The target was an FHA domain-containing protein from Pseudomonadota, with this sequence: MAILAQLVDDVVVSKFDLKPGQLTIGRHPDNDVMIDDISVSGHHAVIEVVSSKYLDGALEFFIVDKGSKNGTFINEQSVNERERLVDGDVVRLAWNKFKLIDDGGNQLASTAHVLQ

The starting binder was a 125-residue nanobody: QVQLQESGGGLVQAGGSLRLSCTTSGFTISTSVLSWFRQAPGEEREFVGAIMGYGGRTDYADSVEGRFTISRDNAKNTFYLQMNSLKTEDTAVYYCARREPLSGGYIFSKSDTVWGQGTQVTVSS

Computed backbone of the complex, before any changes:
Amino acid sequence: MAILAQLVDDVVVSKFDLKPGQLTIGRHPDNDVMIDDISVSGHHAVIEVVSSKYLDGALEFFIVDKGSKNGTFINEQSVNERERLVDGDVVRLAWNKFKLIDDGGNQLASTAHVLQ
Amino acid sequence: QVQLQESGGGLVQAGGSLRLSCTTSGFTISTSVLSWFRQAPGEEREFVGAIMGYGGRTDYADSVEGRFTISRDNAKNTFYLQMNSLKTEDTAVYYCARREPLSGGYIFSKSDTVWGQGTQVTVSS
């Protein structure tokens, strides 16, 4: 379905399933994804996963910066509060990079392209 | 096979102290994130505190900061929760838990948590 893939030197080293709801990310141990890196804020960011009302089985993704000290970025552009994520986007929390991979979005995006 | 077993629970008066132990097997304690959670009746399980693998950094929930201390004894495969200045609100079943690091050694998934069986702590006024 969809995953958040951790990148180290552009290589996927870890994967986290993205299901409807929220995925919390930060240095604090109560996050869904805990990053033991001092540059990451305790409650750094949240990925929101929402079921699409227009395409059955499709997911929509957003990232919310929770007031991080070293920032949240999409493709190296700063996130102020909340921004939409799409398949292939590279998300960076401080110096830690992740890639959004949405296989269902690829199929649905292809279908939506044909319809438009 | 990873196993965790809590002990040391019981009845204690408010203001008192209690030490919980979590005896472990089947994994390397010194590289894992070792955690304590608690659950009161009708509530969701809530984070209490954790001790990190290498380096031993600890983090605590705000509600217990300054009152609870986590430590470990790698030779005995055991880690501890020292609870001081106990309050009636601390009444719960306490669970120990662990997570191993993913590839890269510094990122952890909450979904990979392995739980103990729980031990009851009751704080009377």

Residues are numbered sequentially along each chain, not by an antibody scheme. Every structure and binding effect described here was predicted, and none was measured.

The site on the target combined strands and loops. The strands supplied the hydrophobic V13, F16, V33, M34, I35 and F98, along with the polar Q6, S14 and N96. One loop ran from R27 to D32, including H28, P29 and D30, and another carried D36 and D37. The binder met this surface mainly through its second and third binding loops, CDR2 and CDR3.

## Trial 1: M52→F and L102→W

Binder M52, in CDR2, rested on target P29 and M34, while L102, in CDR3, lay against target S14 and F16. With both made aromatic, predicted affinity sank below that of the start. No reliable bound structure emerged. One or both rings may have been too bulky.

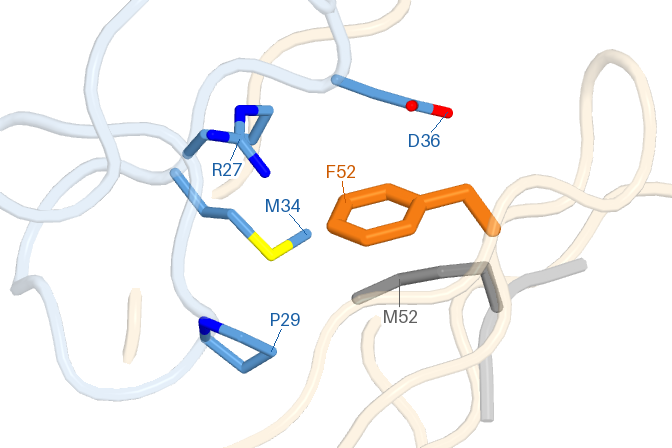
M52→F beside target R27, P29, M34 and D36, with the old side chain gray, the new one orange and target residues blue. Each close-up shows one of several predicted models, with close polar atoms joined by dashes; a bond that most other predictions lack is treated as absent in the text.

## Trial 2: A50→I

Binder A50, in CDR2, touched target P29. When isoleucine replaced it, modelled binding went down. The binder could not be placed with confidence, perhaps because there was little room for a branched side chain beside the proline.

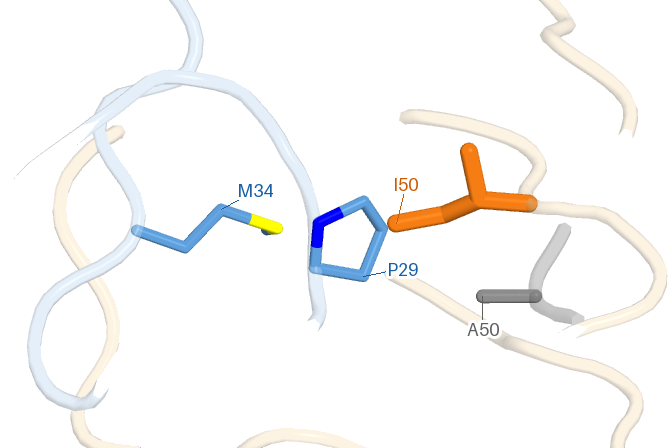
A50→I with target P29 and M34.

## Trial 3: M52→L and I107→M

Binder M52 contacted target P29 and M34, and I107, in CDR3, sat among target Q6, F16, I35 and F98. Under the two mutations, computed affinity moved upward, and both were kept.

L52 touched only target M34, while M107 retained the old contacts and added target N96. Binder S103 stopped packing against target V13. Flexible methionine may have fitted this patch better than branched isoleucine, but neither mutation was tried alone.

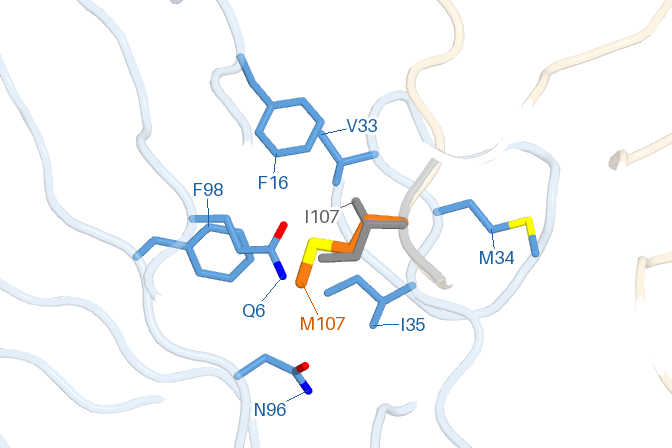
I107→M among target Q6, F16, I35, N96 and F98.

## Trial 4: R57→Q

Binder R57, in CDR2, formed a salt bridge with target D36 and lay against the similarly charged target R27. Glutamine was a large predicted downgrade from the best design so far, leaving the bound arrangement uncertain. Losing the salt bridge probably cost more than relieving the repulsion gained.

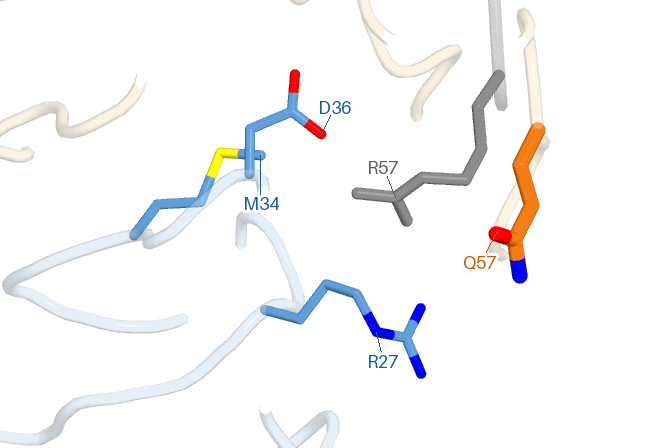
R57→Q near target R27, M34 and D36.

## Trial 5: K110→R

Binder K110, in CDR3, made a salt bridge with target D30, leaned on target D32 and hydrogen-bonded to both backbones. After the mutation to arginine, predicted affinity was higher, and R110 was carried forward.

It preserved those contacts and added a salt bridge to D32. Its broad guanidinium group probably served two neighbouring carboxylates better than lysine's single amine.

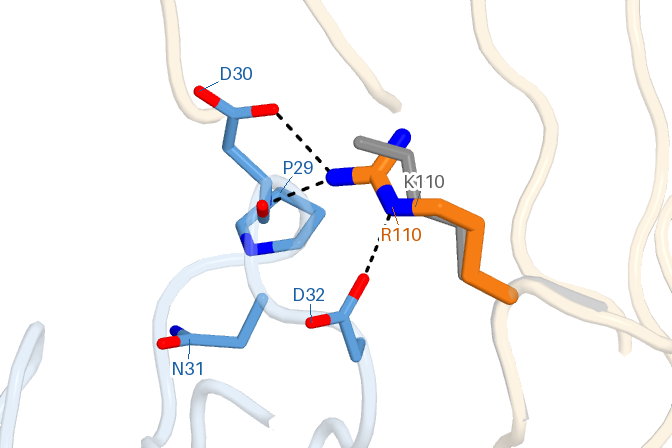
K110→R with target P29, D30, N31 and D32.

## Trial 6: S109→K and R110→W

In the binder's CDR3, S109 touched target F16, and R110 paired with target D30 and D32. With lysine and tryptophan there, modelled binding got much worse. No dependable complex resulted. Removing the salt bridges was a plausible cause, though the longer side chain at 109 may also have contributed.

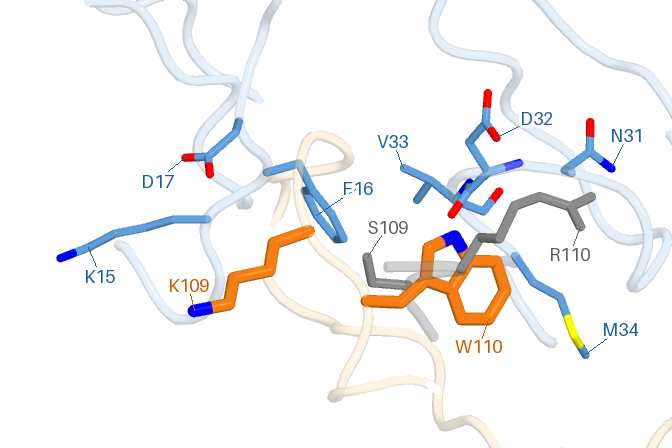
S109→K and R110→W, overlaid on the earlier design's pose, near target F16, D17, N31 and D32.

## Trial 7: D59→W

Binder D59, in CDR2, touched only target P29. The tryptophan variant's predicted affinity rose far above that of the best design so far, and the mutation was kept.

W59 spread across target H28, P29 and M34. Binder Y54 gained a hydrogen bond to target D36, binder Y106 settled against the same aspartate, and binder L52 lost contact with M34. A broad indole ring probably suited this largely nonpolar surface better than a short, charged side chain.

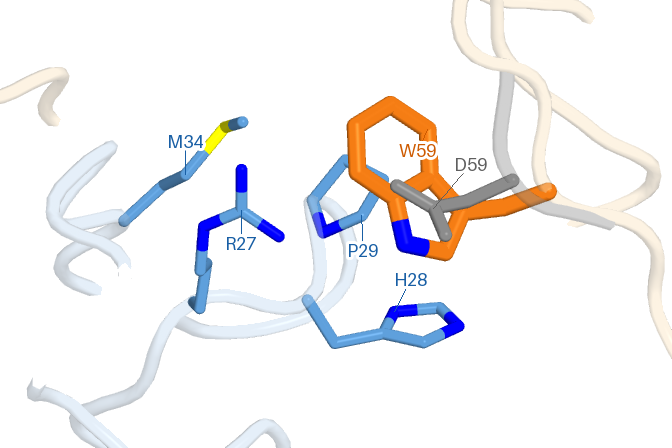
D59→W with target R27, H28, P29 and M34.

## Trial 8: L102→P

Binder L102 lay against target S14 and F16. When proline took its place, computed binding went down sharply. P102 only grazed S14, although binder R99 gained a hydrogen bond to the backbone of target N31. Proline probably lacked the reach to cover F16 and may have strained CDR3.

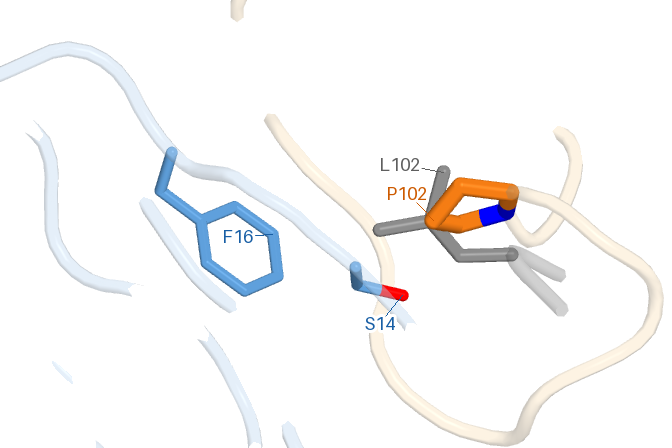
L102→P beside target S14 and F16.

## Trial 9: Y106→L and F108→S

Binder Y106, in CDR3, hydrogen-bonded to target Q6 and N96 and lay along target I35, D36 and D37. Binder F108 covered target M34, and the two residues made backbone hydrogen bonds with D36 and M34 respectively. Under these mutations, predicted affinity moved steeply downward.

The binder's placement became uncertain. Losing ring packing and the tyrosine hydroxyl may have loosened the backbone pairing, but the two mutations' effects could not be separated.

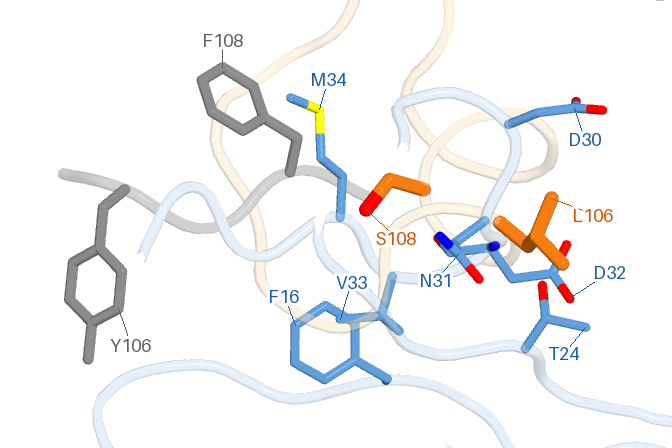
Y106→L and F108→S, overlaid on the earlier design's pose, near target F16, D32, V33 and M34.

## Trial 10: S109→W

Binder S109 rested against target F16. Tryptophan amounted to a large downgrade in modelled binding. It reached target F16, L23 and V33, but binder L102 lost target S14, and binder R110 lost its salt bridge to target D30. The ring apparently made its extra contacts by displacing more useful ones.

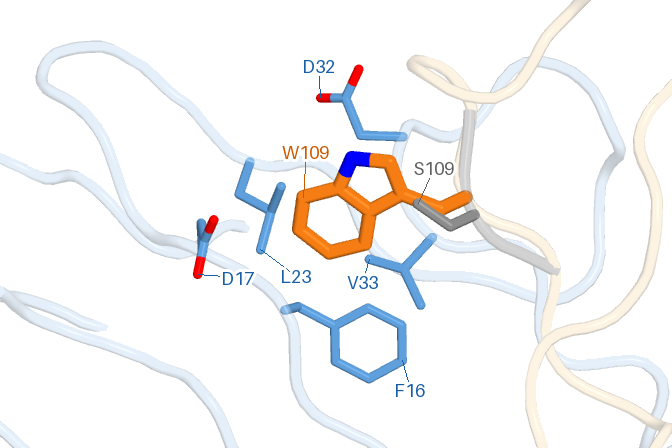
S109→W among target F16, D17, L23, D32 and V33.

## Trial 11: R110→Y

Binder R110 held target D30 and D32 through salt bridges and backbone contacts. After the mutation to tyrosine, expected affinity was far lower. No trustworthy structure was available to inspect, but a neutral ring probably could not replace the attraction to these aspartates.

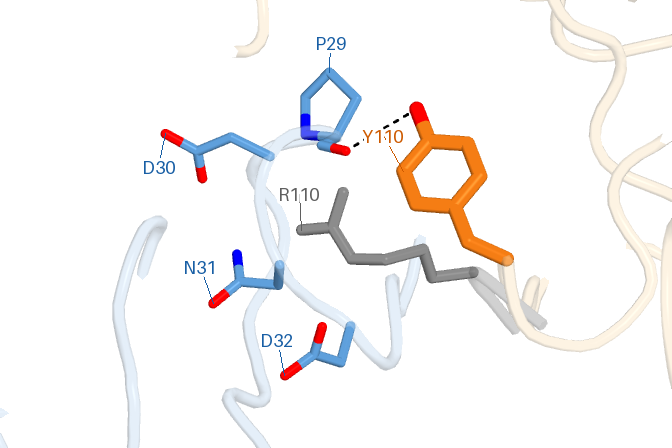
R110→Y with target P29, D30, N31 and D32.

## Trial 12: M107→T and R110→S

Binder M107 nestled among target Q6, F16, I35, N96 and F98, while R110 bridged target D30 and D32. With both shortened, predicted binding got much worse.

T107 hydrogen-bonded to Q6 and touched only Q6 and F16. S110 touched and hydrogen-bonded to D32 but made no salt bridges. Lost hydrophobic packing and lost charge could each have contributed.

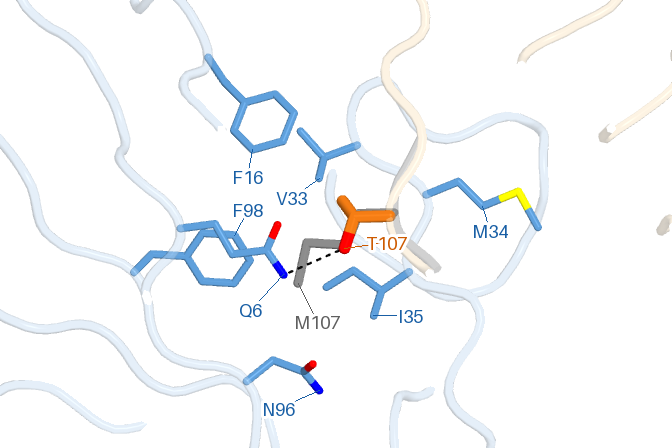
M107→T among target Q6, F16, I35, N96 and F98.

## Trial 13: S103→I

Binder S103, in CDR3, hydrogen-bonded to the backbone of target V13. The isoleucine variant's predicted affinity stayed about level with the best design so far, and serine was retained.

I103 merely brushed target Q6, V13 and S14, and binder Y106 no longer packed against target D36. The serine's hydrogen bond therefore seemed to matter little.

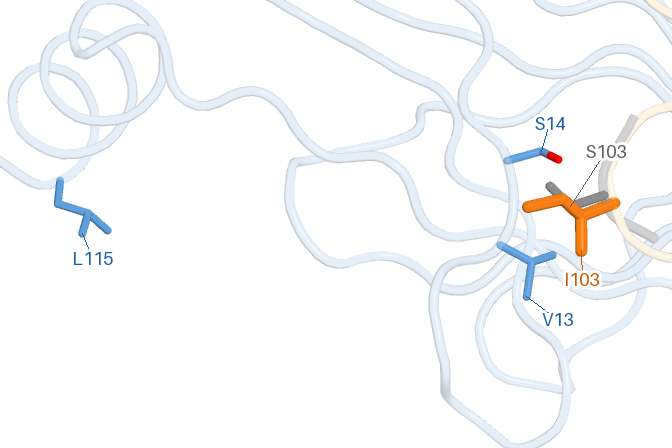
S103→I near target V13, S14 and L115.

## Trial 14: R110→S

Binder R110, the partner of target D30 and D32, was now mutated to serine alone. Computed binding went down. S110 still touched and hydrogen-bonded to D32, but both salt bridges were gone, again suggesting that positive charge mattered. The larger fall in trial 12 implied that M107→T had carried its own cost.

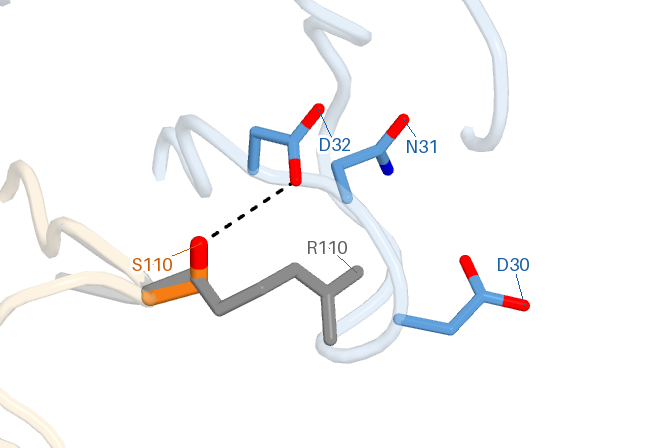
R110→S with target D30, N31 and D32.

## Trial 15: R99→I

Binder R99, in CDR3, hydrogen-bonded to the backbone of target P29. With isoleucine there, modelled affinity moved far downward.

I99 made no lasting target contact. Binder Y54 lost its bond to target D36, and binder L52 replaced W59 against target M34. Binder R110 bonded to the P29 backbone and packed against target D30, but lost its salt bridge there. R99 may thus have helped organize its neighbours.

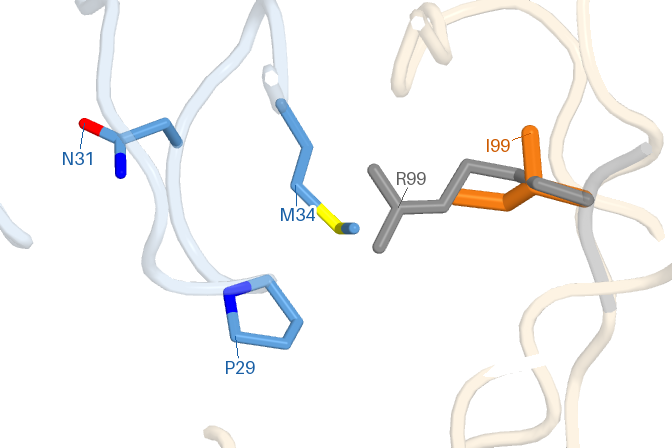
R99→I near target P29, N31 and M34.

## Trial 16: F108→R

Binder F108 covered target M34 and paired with its backbone. Arginine was a major predicted downgrade, with no well-defined complex. A charged group was probably a poor substitute for a nonpolar ring against methionine, consistent with trial 9, which also removed this ring.

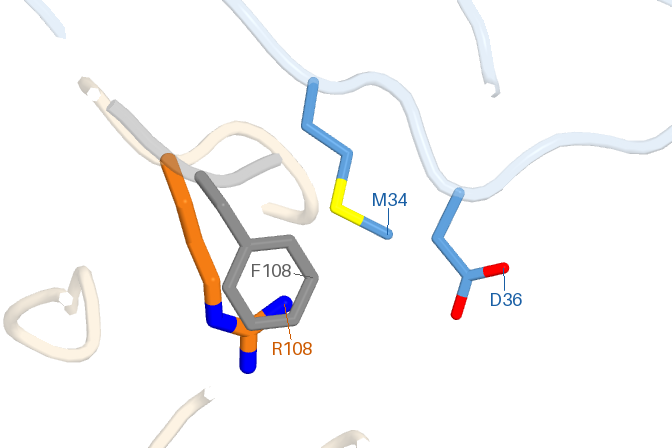
F108→R beside target M34 and D36.

## Trial 17: S109→D

Binder S109 sat against target F16. After the mutation to aspartate, predicted affinity was lower.

D109 still touched F16. Binder W59 traded target M34 for target R27, binder L52 regained M34, and binder Y54 lost its bond to target D36. Repulsion from nearby target D32 was possible, but the contacts gave no clear explanation.

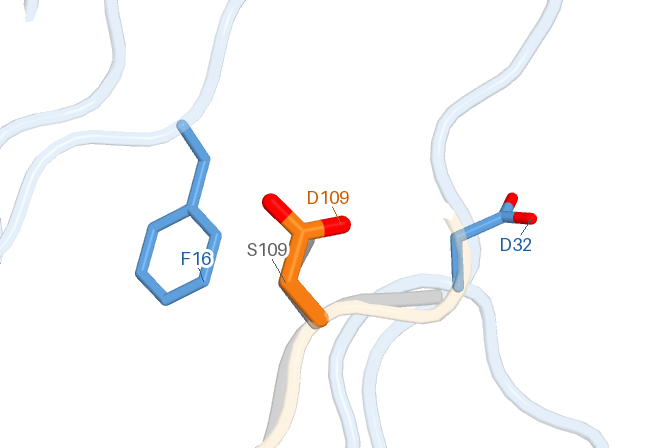
S109→D with target F16 and D32.

## The best design

The best design overall carried M52→L, D59→W, I107→M and K110→R. It had a confidently modelled interface and was predicted to bind far better than the start.

Its sequence was: QVQLQESGGGLVQAGGSLRLSCTTSGFTISTSVLSWFRQAPGEEREFVGAILGYGGRTWYADSVEGRFTISRDNAKNTFYLQMNSLKTEDTAVYYCARREPLSGGYMFSRSDTVWGQGTQVTVSS

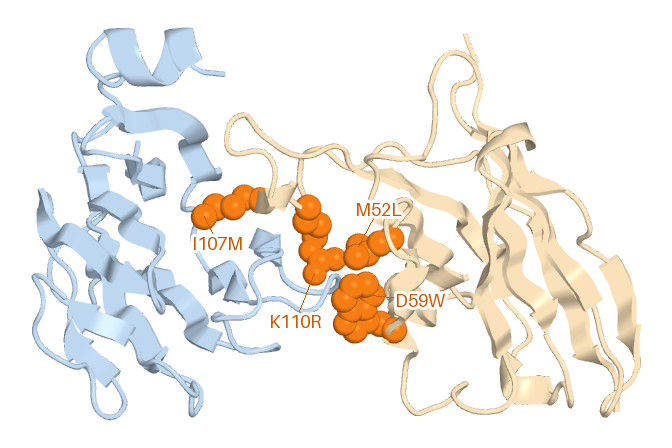
The whole final complex, with the target pale blue, the binder pale orange and side chains that differ from the start as orange spheres.

The predictions favored a binder whose CDR3 residues 106, 108 and 110 paired with the backbone of target D36, M34 and D32. Along that stretch they favored an aromatic ring at 108, a long hydrophobic side chain at 107 and a positive charge at 110, preferably arginine, to engage target D30 and D32. Binder Y106 made extensive contacts but was never mutated alone. Elsewhere on the binder, they favored tryptophan at 59 over target H28, P29 and M34, leucine at 102 against target F16, and arginine at 99 and 57, although R57's salt bridge was absent from the final model.

Binder position 103 tolerated isoleucine, whereas 50 and 109 did best small and uncharged. The predictions argued against adding bulk at those two positions, placing proline at 102 or charge at 108, and removing the positive charge facing the target's acidic loop.